Student: The target is ribosomal protein L7AE from Bacillales: MDKVHQMLGMAMRAGKVVSGEEQVVSAIRSGAASLVFLSDDAASNARKKITDKCTHYRVPLVTVGSREALGRAIGKPERVTVAVTDPGFADAMRKWCE

The starting nanobody, numbered sequentially, is: QVQLVESGGGLVQAGGSLRLSCAASGFTISKLIAYWYRQAPGKEREWVAAIYGARGIIEYADSVKGRFTISRDNAKNTVYLQMNSLKPEDTAVYYCYVQGFRFYWGQGTQVTVSA

Predicted starting complex, target first:
């Protein structure tokens, strides 16, 4: 998981991450999202919304430990959800999670 | 090979209980999101319960809250749905779904609750 967080930071610096519920939902719906991260401590309405969209639009989803950890990975104080918008970064992260 | 196999469905009288099992093979479920969905004849598939990530946070649809219990046994790589106080409206095919880097759906198990 630490290596996935390092890769998230790289993807963020490359301009390949969007964050926040509305931006992530938009990326899921448009087909721009290649992989979505959701914090384990997400509130139930945000959790359900993101998981339902990922299921419907067939976007891979990974849960991570906390919103603080997810935020730190991309240089923010906290984030409940982020989307990686580059298939190459997403595939590399998948290999590290498996 | 990767699969989810549901079991434990059957015919039961109203007020009865059933325990569904969803055994995963070819991948590990302990850090993923596992769900139970159901689909009654002529209706859209609906969410029933979920267990999230390594922390195992649990949520239920309002229609089953207090009657159904989702659980996960990581050593057996299996998700369960304990269904108590069953009603005829619980009659449906129940599907196990695991969400991660891939989308894993089971084939479903029939639950029929007679009046």
């Amino acid at each position: 998981m630490d290596k996935v967080h390092q890769m998230l930071g790289m993807a963020m610096r490359a301009g390949k991450v969007v964050s926040g519920e509305e931006q992530v939902v938009s990326a899921i719906r448009s087909g721009a999202a290649s992989l979505v991260f959701l914090s384990d401590d997400a509130a139930s309405n945000a959790r359900k919304k993101i998981t339902d969209k990922c299921t419907h639009y067939r976007v891979p989803l990974v849960t991570v430990g906390s919103r603080e950890a997810l935020g730190r990975a991309i240089g923010k104080p906290e984030r409940v959800t982020v989307a990686v918008t580059d298939p190459g970064f997403a595939d590399a992260m998948r290999k590290w999670c498996e | 090979q990767v699969q989810l196999v549901e079991s434990g469905g059957g015919l039961v009288q109203a007020g009865g209980s059933l325990r569904l099992s969803c055994a995963a093979s070819g991948f590990t479920i302990s850090k993923l999101i596992a769900y139970w969905y159901r689909q009654a004849p002529g209706k859209e598939r609906e969410w029933v319960a979920a267990i999230y990530g390594a922390r195992g946070i649990i949520e239920y649809a309002d229609s089953v809250k207090g009657r159904f219990t989702i659980s996960r046994d990581n050593a057996k790589n299996t998700v369960y749905l304990q269904m108590n106080s069953l009603k005829p409206e619980d009659t449906a095919v129940y599907y196990c779904y695991v969400q991660g880097f891939r989308f894993y759906w089971g084939q479903g198990t029939q639950v029929t609750v007679s009046a």

Tutor: Every structure and binding effect here is predicted rather than measured.

Student: What do the binder mutations I33L and Y35F do?

Tutor: Predicted affinity falls, so the starting design remains the running best. In CDR1, Ile33 rests against target Leu61 and Thr63, while Tyr35 grazes target Thr51. The variant has no reliable pose to show whether the shifted branch or the missing hydroxyl is responsible.

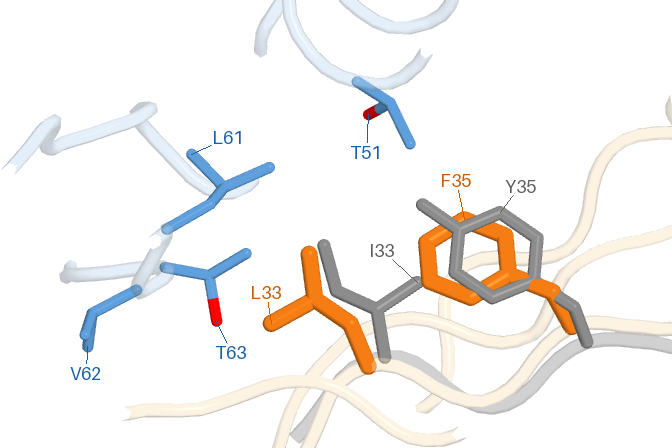
I33L and Y35F near target Thr51, Leu61 and Thr63, with old side chains gray, new ones orange and target residues blue. The close-ups each come from a single predicted structure, whose polar contacts are dashed; the text counts only contacts that most of the models share.

Student: And Y35F with Y52E?

Tutor: Predicted affinity is far lower, and the binder's placement is uncertain. Tyr52 in CDR2 lies against target Arg47. Glutamate could pair with arginine, but perhaps cannot replace the ring's broad surface. Y35F may also contribute.

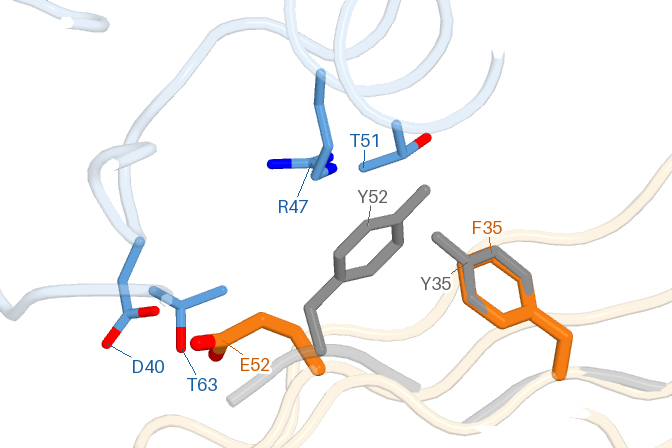
Y35F and Y52E, overlaid on the earlier pose, near target Arg47 and Thr51.

Student: What about Q99T and Y104W?

Tutor: Predicted affinity rises sharply, making this the running best. In CDR3, Gln99 hydrogen-bonds to target Thr55 and the backbone of Thr51. The shorter Thr99 bonds to the backbone of target Leu61 instead, still packing against that residue. Binder Tyr35 and Tyr37 take over bonding to Thr51 and Thr55, though binder Lys31, Arg55 and Tyr97 lose hydrogen bonds. Position 104 makes no steady contact either way, which suggests Thr99 matters more, but the mutations are not separated.

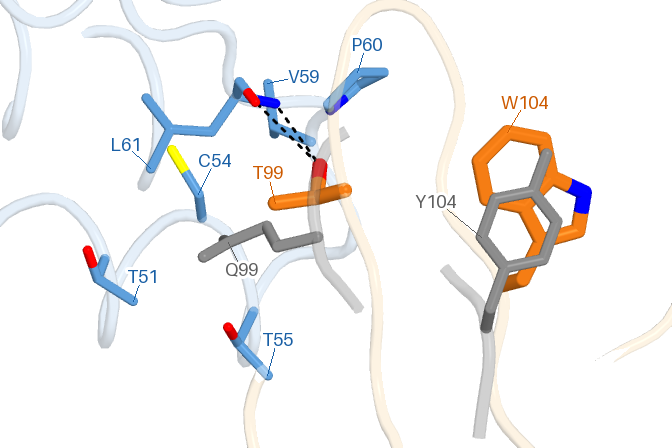
Q99T and Y104W, with target Thr51, Thr55 and Leu61.

Student: How does T99L compare?

Tutor: Predicted affinity falls steeply. Leucine touches target Thr51 and Leu61 but has no hydroxyl for the Leu61 backbone. Binder Tyr37 also loses target Thr55, although binder Tyr97 regains its bond there. A small polar residue seems to fit better, and Thr99 stays.

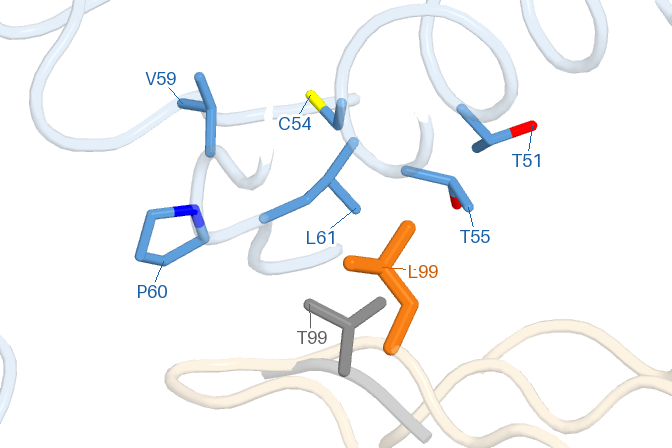
T99L beside target Thr51, Thr55 and Leu61.

Student: What happens with Y52F and I57Y?

Tutor: Predicted affinity is much lower, with no dependable pose. Binder position 52, beside target Arg47, loses its hydroxyl, while binder Ile57, which only brushes target Asp40 and Arg47, becomes bulkier. Lost polarity or crowding could be the cause.

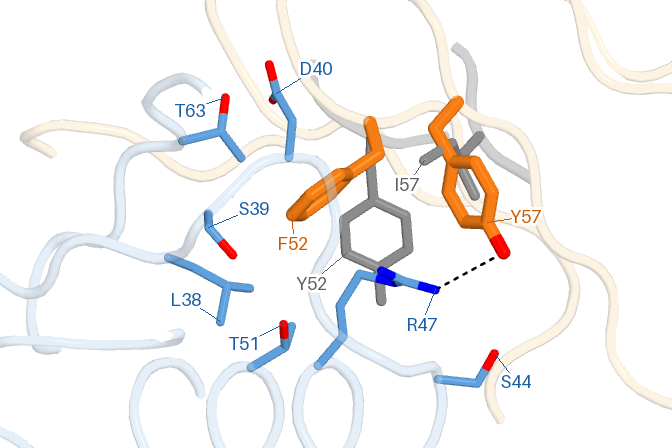
Y52F and I57Y near target Asp40, Arg47 and Thr51.

Student: And G100E with R102W?

Tutor: There is a large fall in predicted affinity. In the running best, binder Gly100 makes a backbone-to-backbone hydrogen bond with target Leu61, and binder Arg102 forms a salt bridge with target Glu98. Tryptophan cannot make that bridge, and glutamate may disturb the backbone pairing, but the variant's geometry is uncertain.

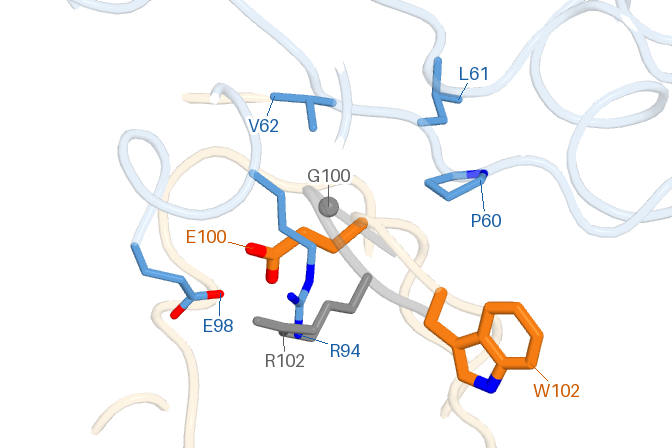
G100E and R102W near target Leu61, Arg94 and Glu98.

Student: What does R102Y do alone?

Tutor: Predicted affinity falls a long way, and no clear pose emerges. Binder Arg102 lies against target Arg94 and Glu98. Its packing and attraction to Glu98 apparently outweigh repulsion from Arg94, and a neutral ring seems a poor substitute.

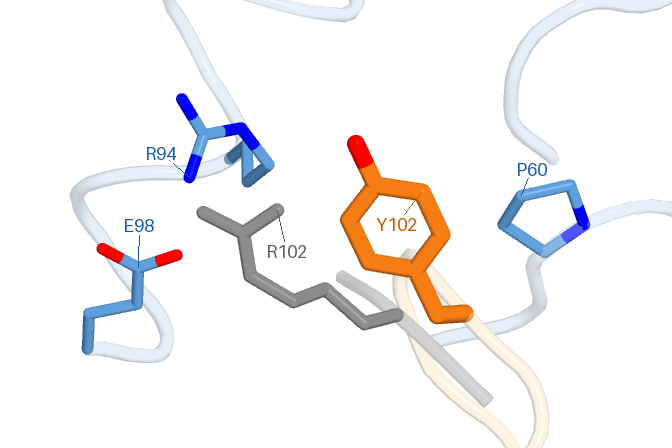
R102Y beside target Pro60, Arg94 and Glu98.

Student: How about F101E?

Tutor: Predicted affinity is far lower. Binder Phe101 nestles among target Leu35, Phe37, Val62, Met93, Arg94, Cys97 and Glu98. The variant cannot be placed reliably, but burying a carboxylate in this largely hydrophobic patch would probably be costly.

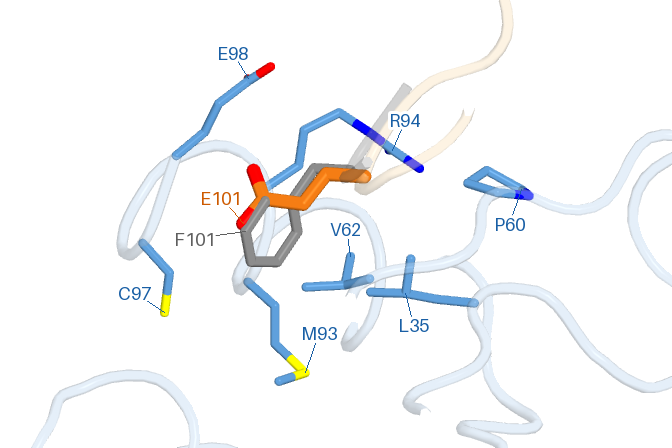
F101E, overlaid on the earlier pose, among target Leu35, Val62, Met93 and Cys97.

Student: And Y97L together with R102Y?

Tutor: Predicted affinity again falls heavily, without a trustworthy pose. The binder gives up the Tyr97 ring against target Thr55 and the charge that pairs with target Glu98. R102Y is already damaging alone, so the effect of Leu97 is unclear.

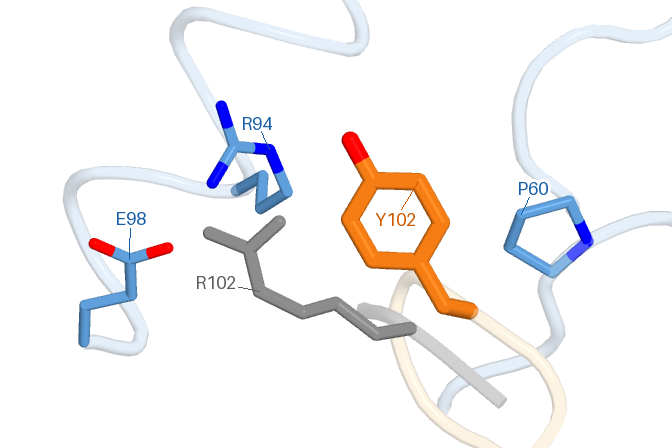
R102Y in this variant, near target Arg94 and Glu98.

Student: What follows from F103I?

Tutor: Predicted affinity is higher, and this becomes the running best. Binder Phe103 touches target Arg58 and Pro60, while Ile103 also reaches Val59 between them, perhaps because a compact, branched side chain fits this loop better. Elsewhere, binder Tyr52 replaces Tyr35 as a hydrogen-bond partner of target Thr51.

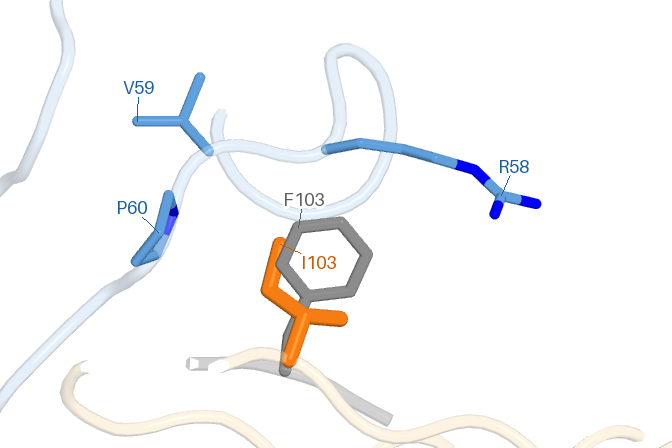
F103I against target Arg58, Val59 and Pro60.

Student: What about R55P and G100R?

Tutor: Predicted affinity falls sharply, and the pose is unresolved. Arg55 in CDR2 touches target Asp40 and hydrogen-bonds to its backbone. Proline cannot donate that bond and restricts the loop, while arginine at binder position 100 may crowd target Leu61. Either could be responsible.

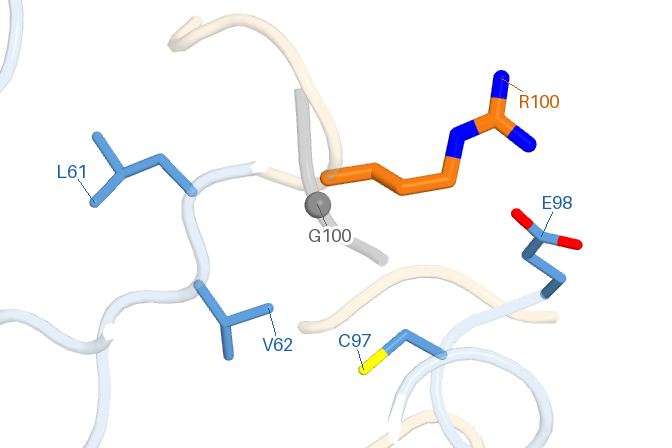
G100R near target Leu61, Val62, Cys97 and Glu98.

Student: And Y52W with I103V?

Tutor: Predicted affinity is lower. Binder Trp52 reaches target Leu38 but loses tyrosine's hydrogen bonds to target Thr51 and the Arg47 backbone. The smaller Val103 retains only Pro60 on the target loop. Both losses plausibly matter, and neither mutation is kept.

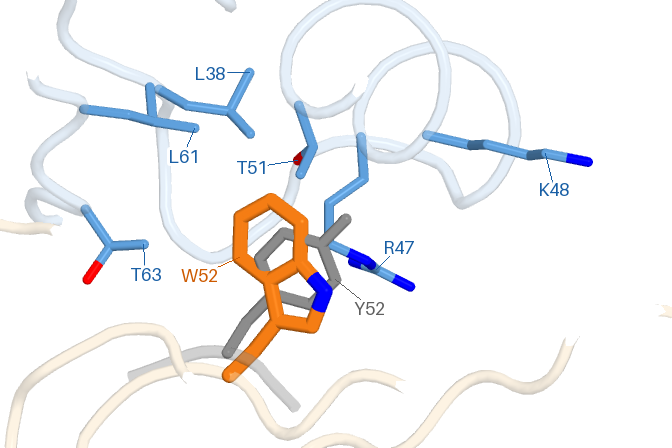
Y52W among target Leu38, Arg47, Thr51 and Thr63.

Student: How do Y35S and R55K fare?

Tutor: Predicted affinity rises, giving a new running best. Binder Lys55 forms a salt bridge with target Asp40 in place of arginine's backbone bond. Binder Ser35 gives up tyrosine's packing against target Thr51 and Thr55, merely skimming the former. Binder Glu59 also gains a salt bridge with target Lys48, and binder Arg45 is no longer close to target Arg58. Better charge pairing may explain the gain, though neither mutation can be credited alone.

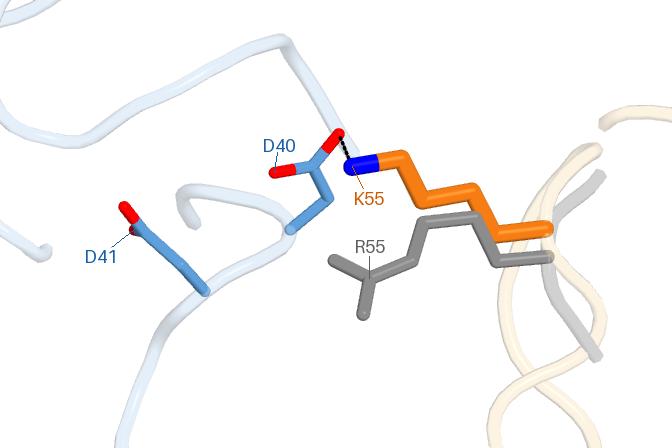
R55K beside target Asp40 and Asp41.

Student: What does G100I do?

Tutor: Predicted affinity is much lower, with no convincing pose. Binder Gly100 pairs with the backbone of target Leu61, and a beta-branched side chain may leave too little room or flexibility for that.

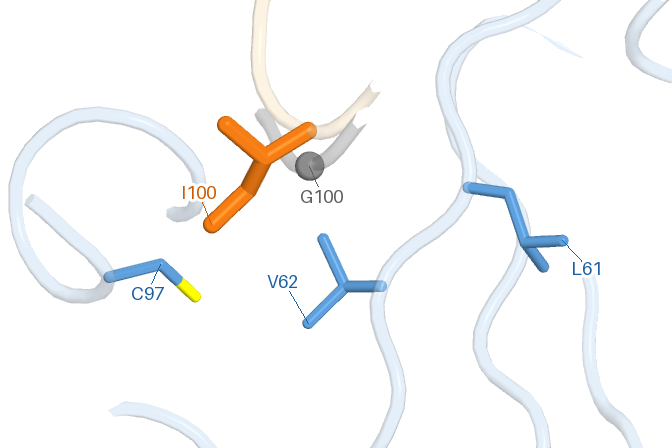
G100I near target Leu61, Val62 and Cys97.

Student: And Y52W with K55N?

Tutor: The fall in predicted affinity is large. Binder Trp52 keeps tyrosine's packing partners but loses the hydrogen bond to target Thr51. Neutral Asn55 bonds to the backbone of target Asp40 without a salt bridge, and binder Glu59 loses its bridge to target Lys48. These polar losses probably add up.

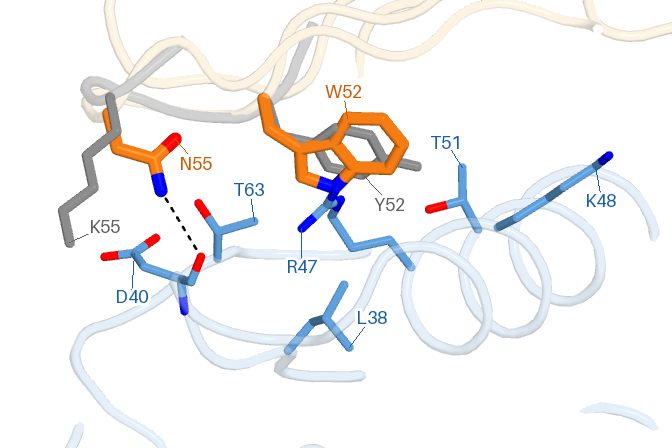
Y52W and K55N near target Asp40, Arg47, Lys48 and Thr51.

Student: What about G100L?

Tutor: Predicted affinity falls steeply, and the binding mode is uncertain. Leucine branches farther out than isoleucine, so the likely trouble is bulk or lost flexibility where binder Gly100 meets target Leu61, rather than beta-branching itself.

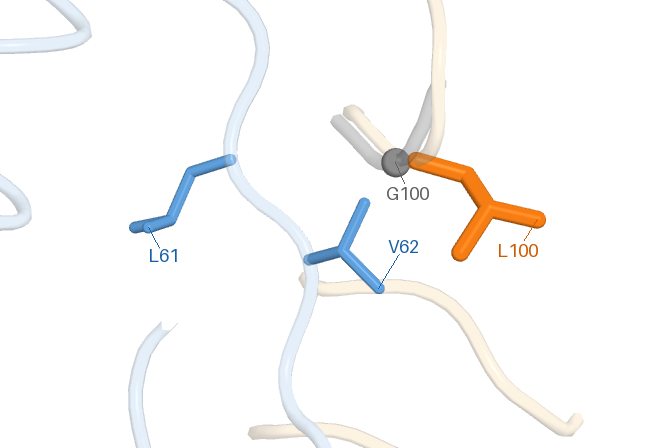
G100L beside target Leu61 and Val62.

Student: Which design is best overall?

Tutor: The one carrying Y35S, R55K, Q99T, F103I and Y104W. Its predicted affinity is far higher than the starting design's, and its interface is modelled with confidence.

Its sequence is: QVQLVESGGGLVQAGGSLRLSCAASGFTISKLIASWYRQAPGKEREWVAAIYGAKGIIEYADSVKGRFTISRDNAKNTVYLQMNSLKPEDTAVYYCYVTGFRIWWGQGTQVTVSA

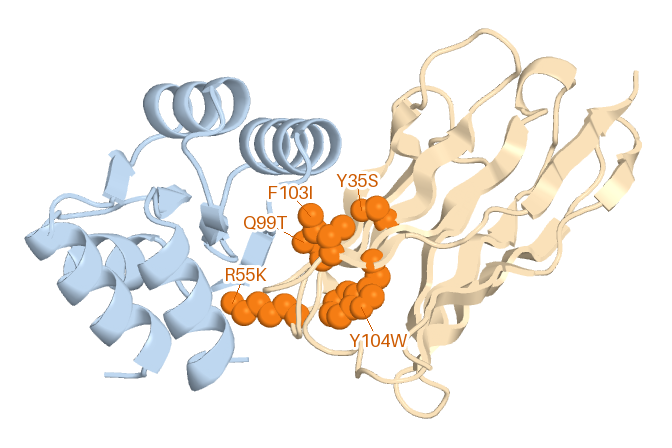
The final complex, with the target pale blue, the binder pale orange and side chains that differ from the start as orange spheres.

Student: So what does this target want from a binder?

Tutor: The predictions favor a CDR3 that fits closely along the target strand at Leu61, with a small hydrogen-bonding threonine at 99 and glycine at 100. They favor Phe101 in the target's hydrophobic patch, Arg102 beside target Glu98, and Ile103 against the target's Arg58 to Pro60 loop.

In CDR2, they favor tyrosine at 52, offering both a ring and a hydroxyl, and complementary charges: Lys55 for target Asp40, and Glu59 for target Arg47 and Lys48. Binder Tyr37, Tyr97 and Trp105 surround target Thr55, while binder position 35 can be small.

Single mutations argue against bulk at 100, leucine at 99, an acid at 101 and tyrosine at 102. Replacing Tyr52 also looks unfavorable for predicted affinity, though that evidence comes only from paired mutations.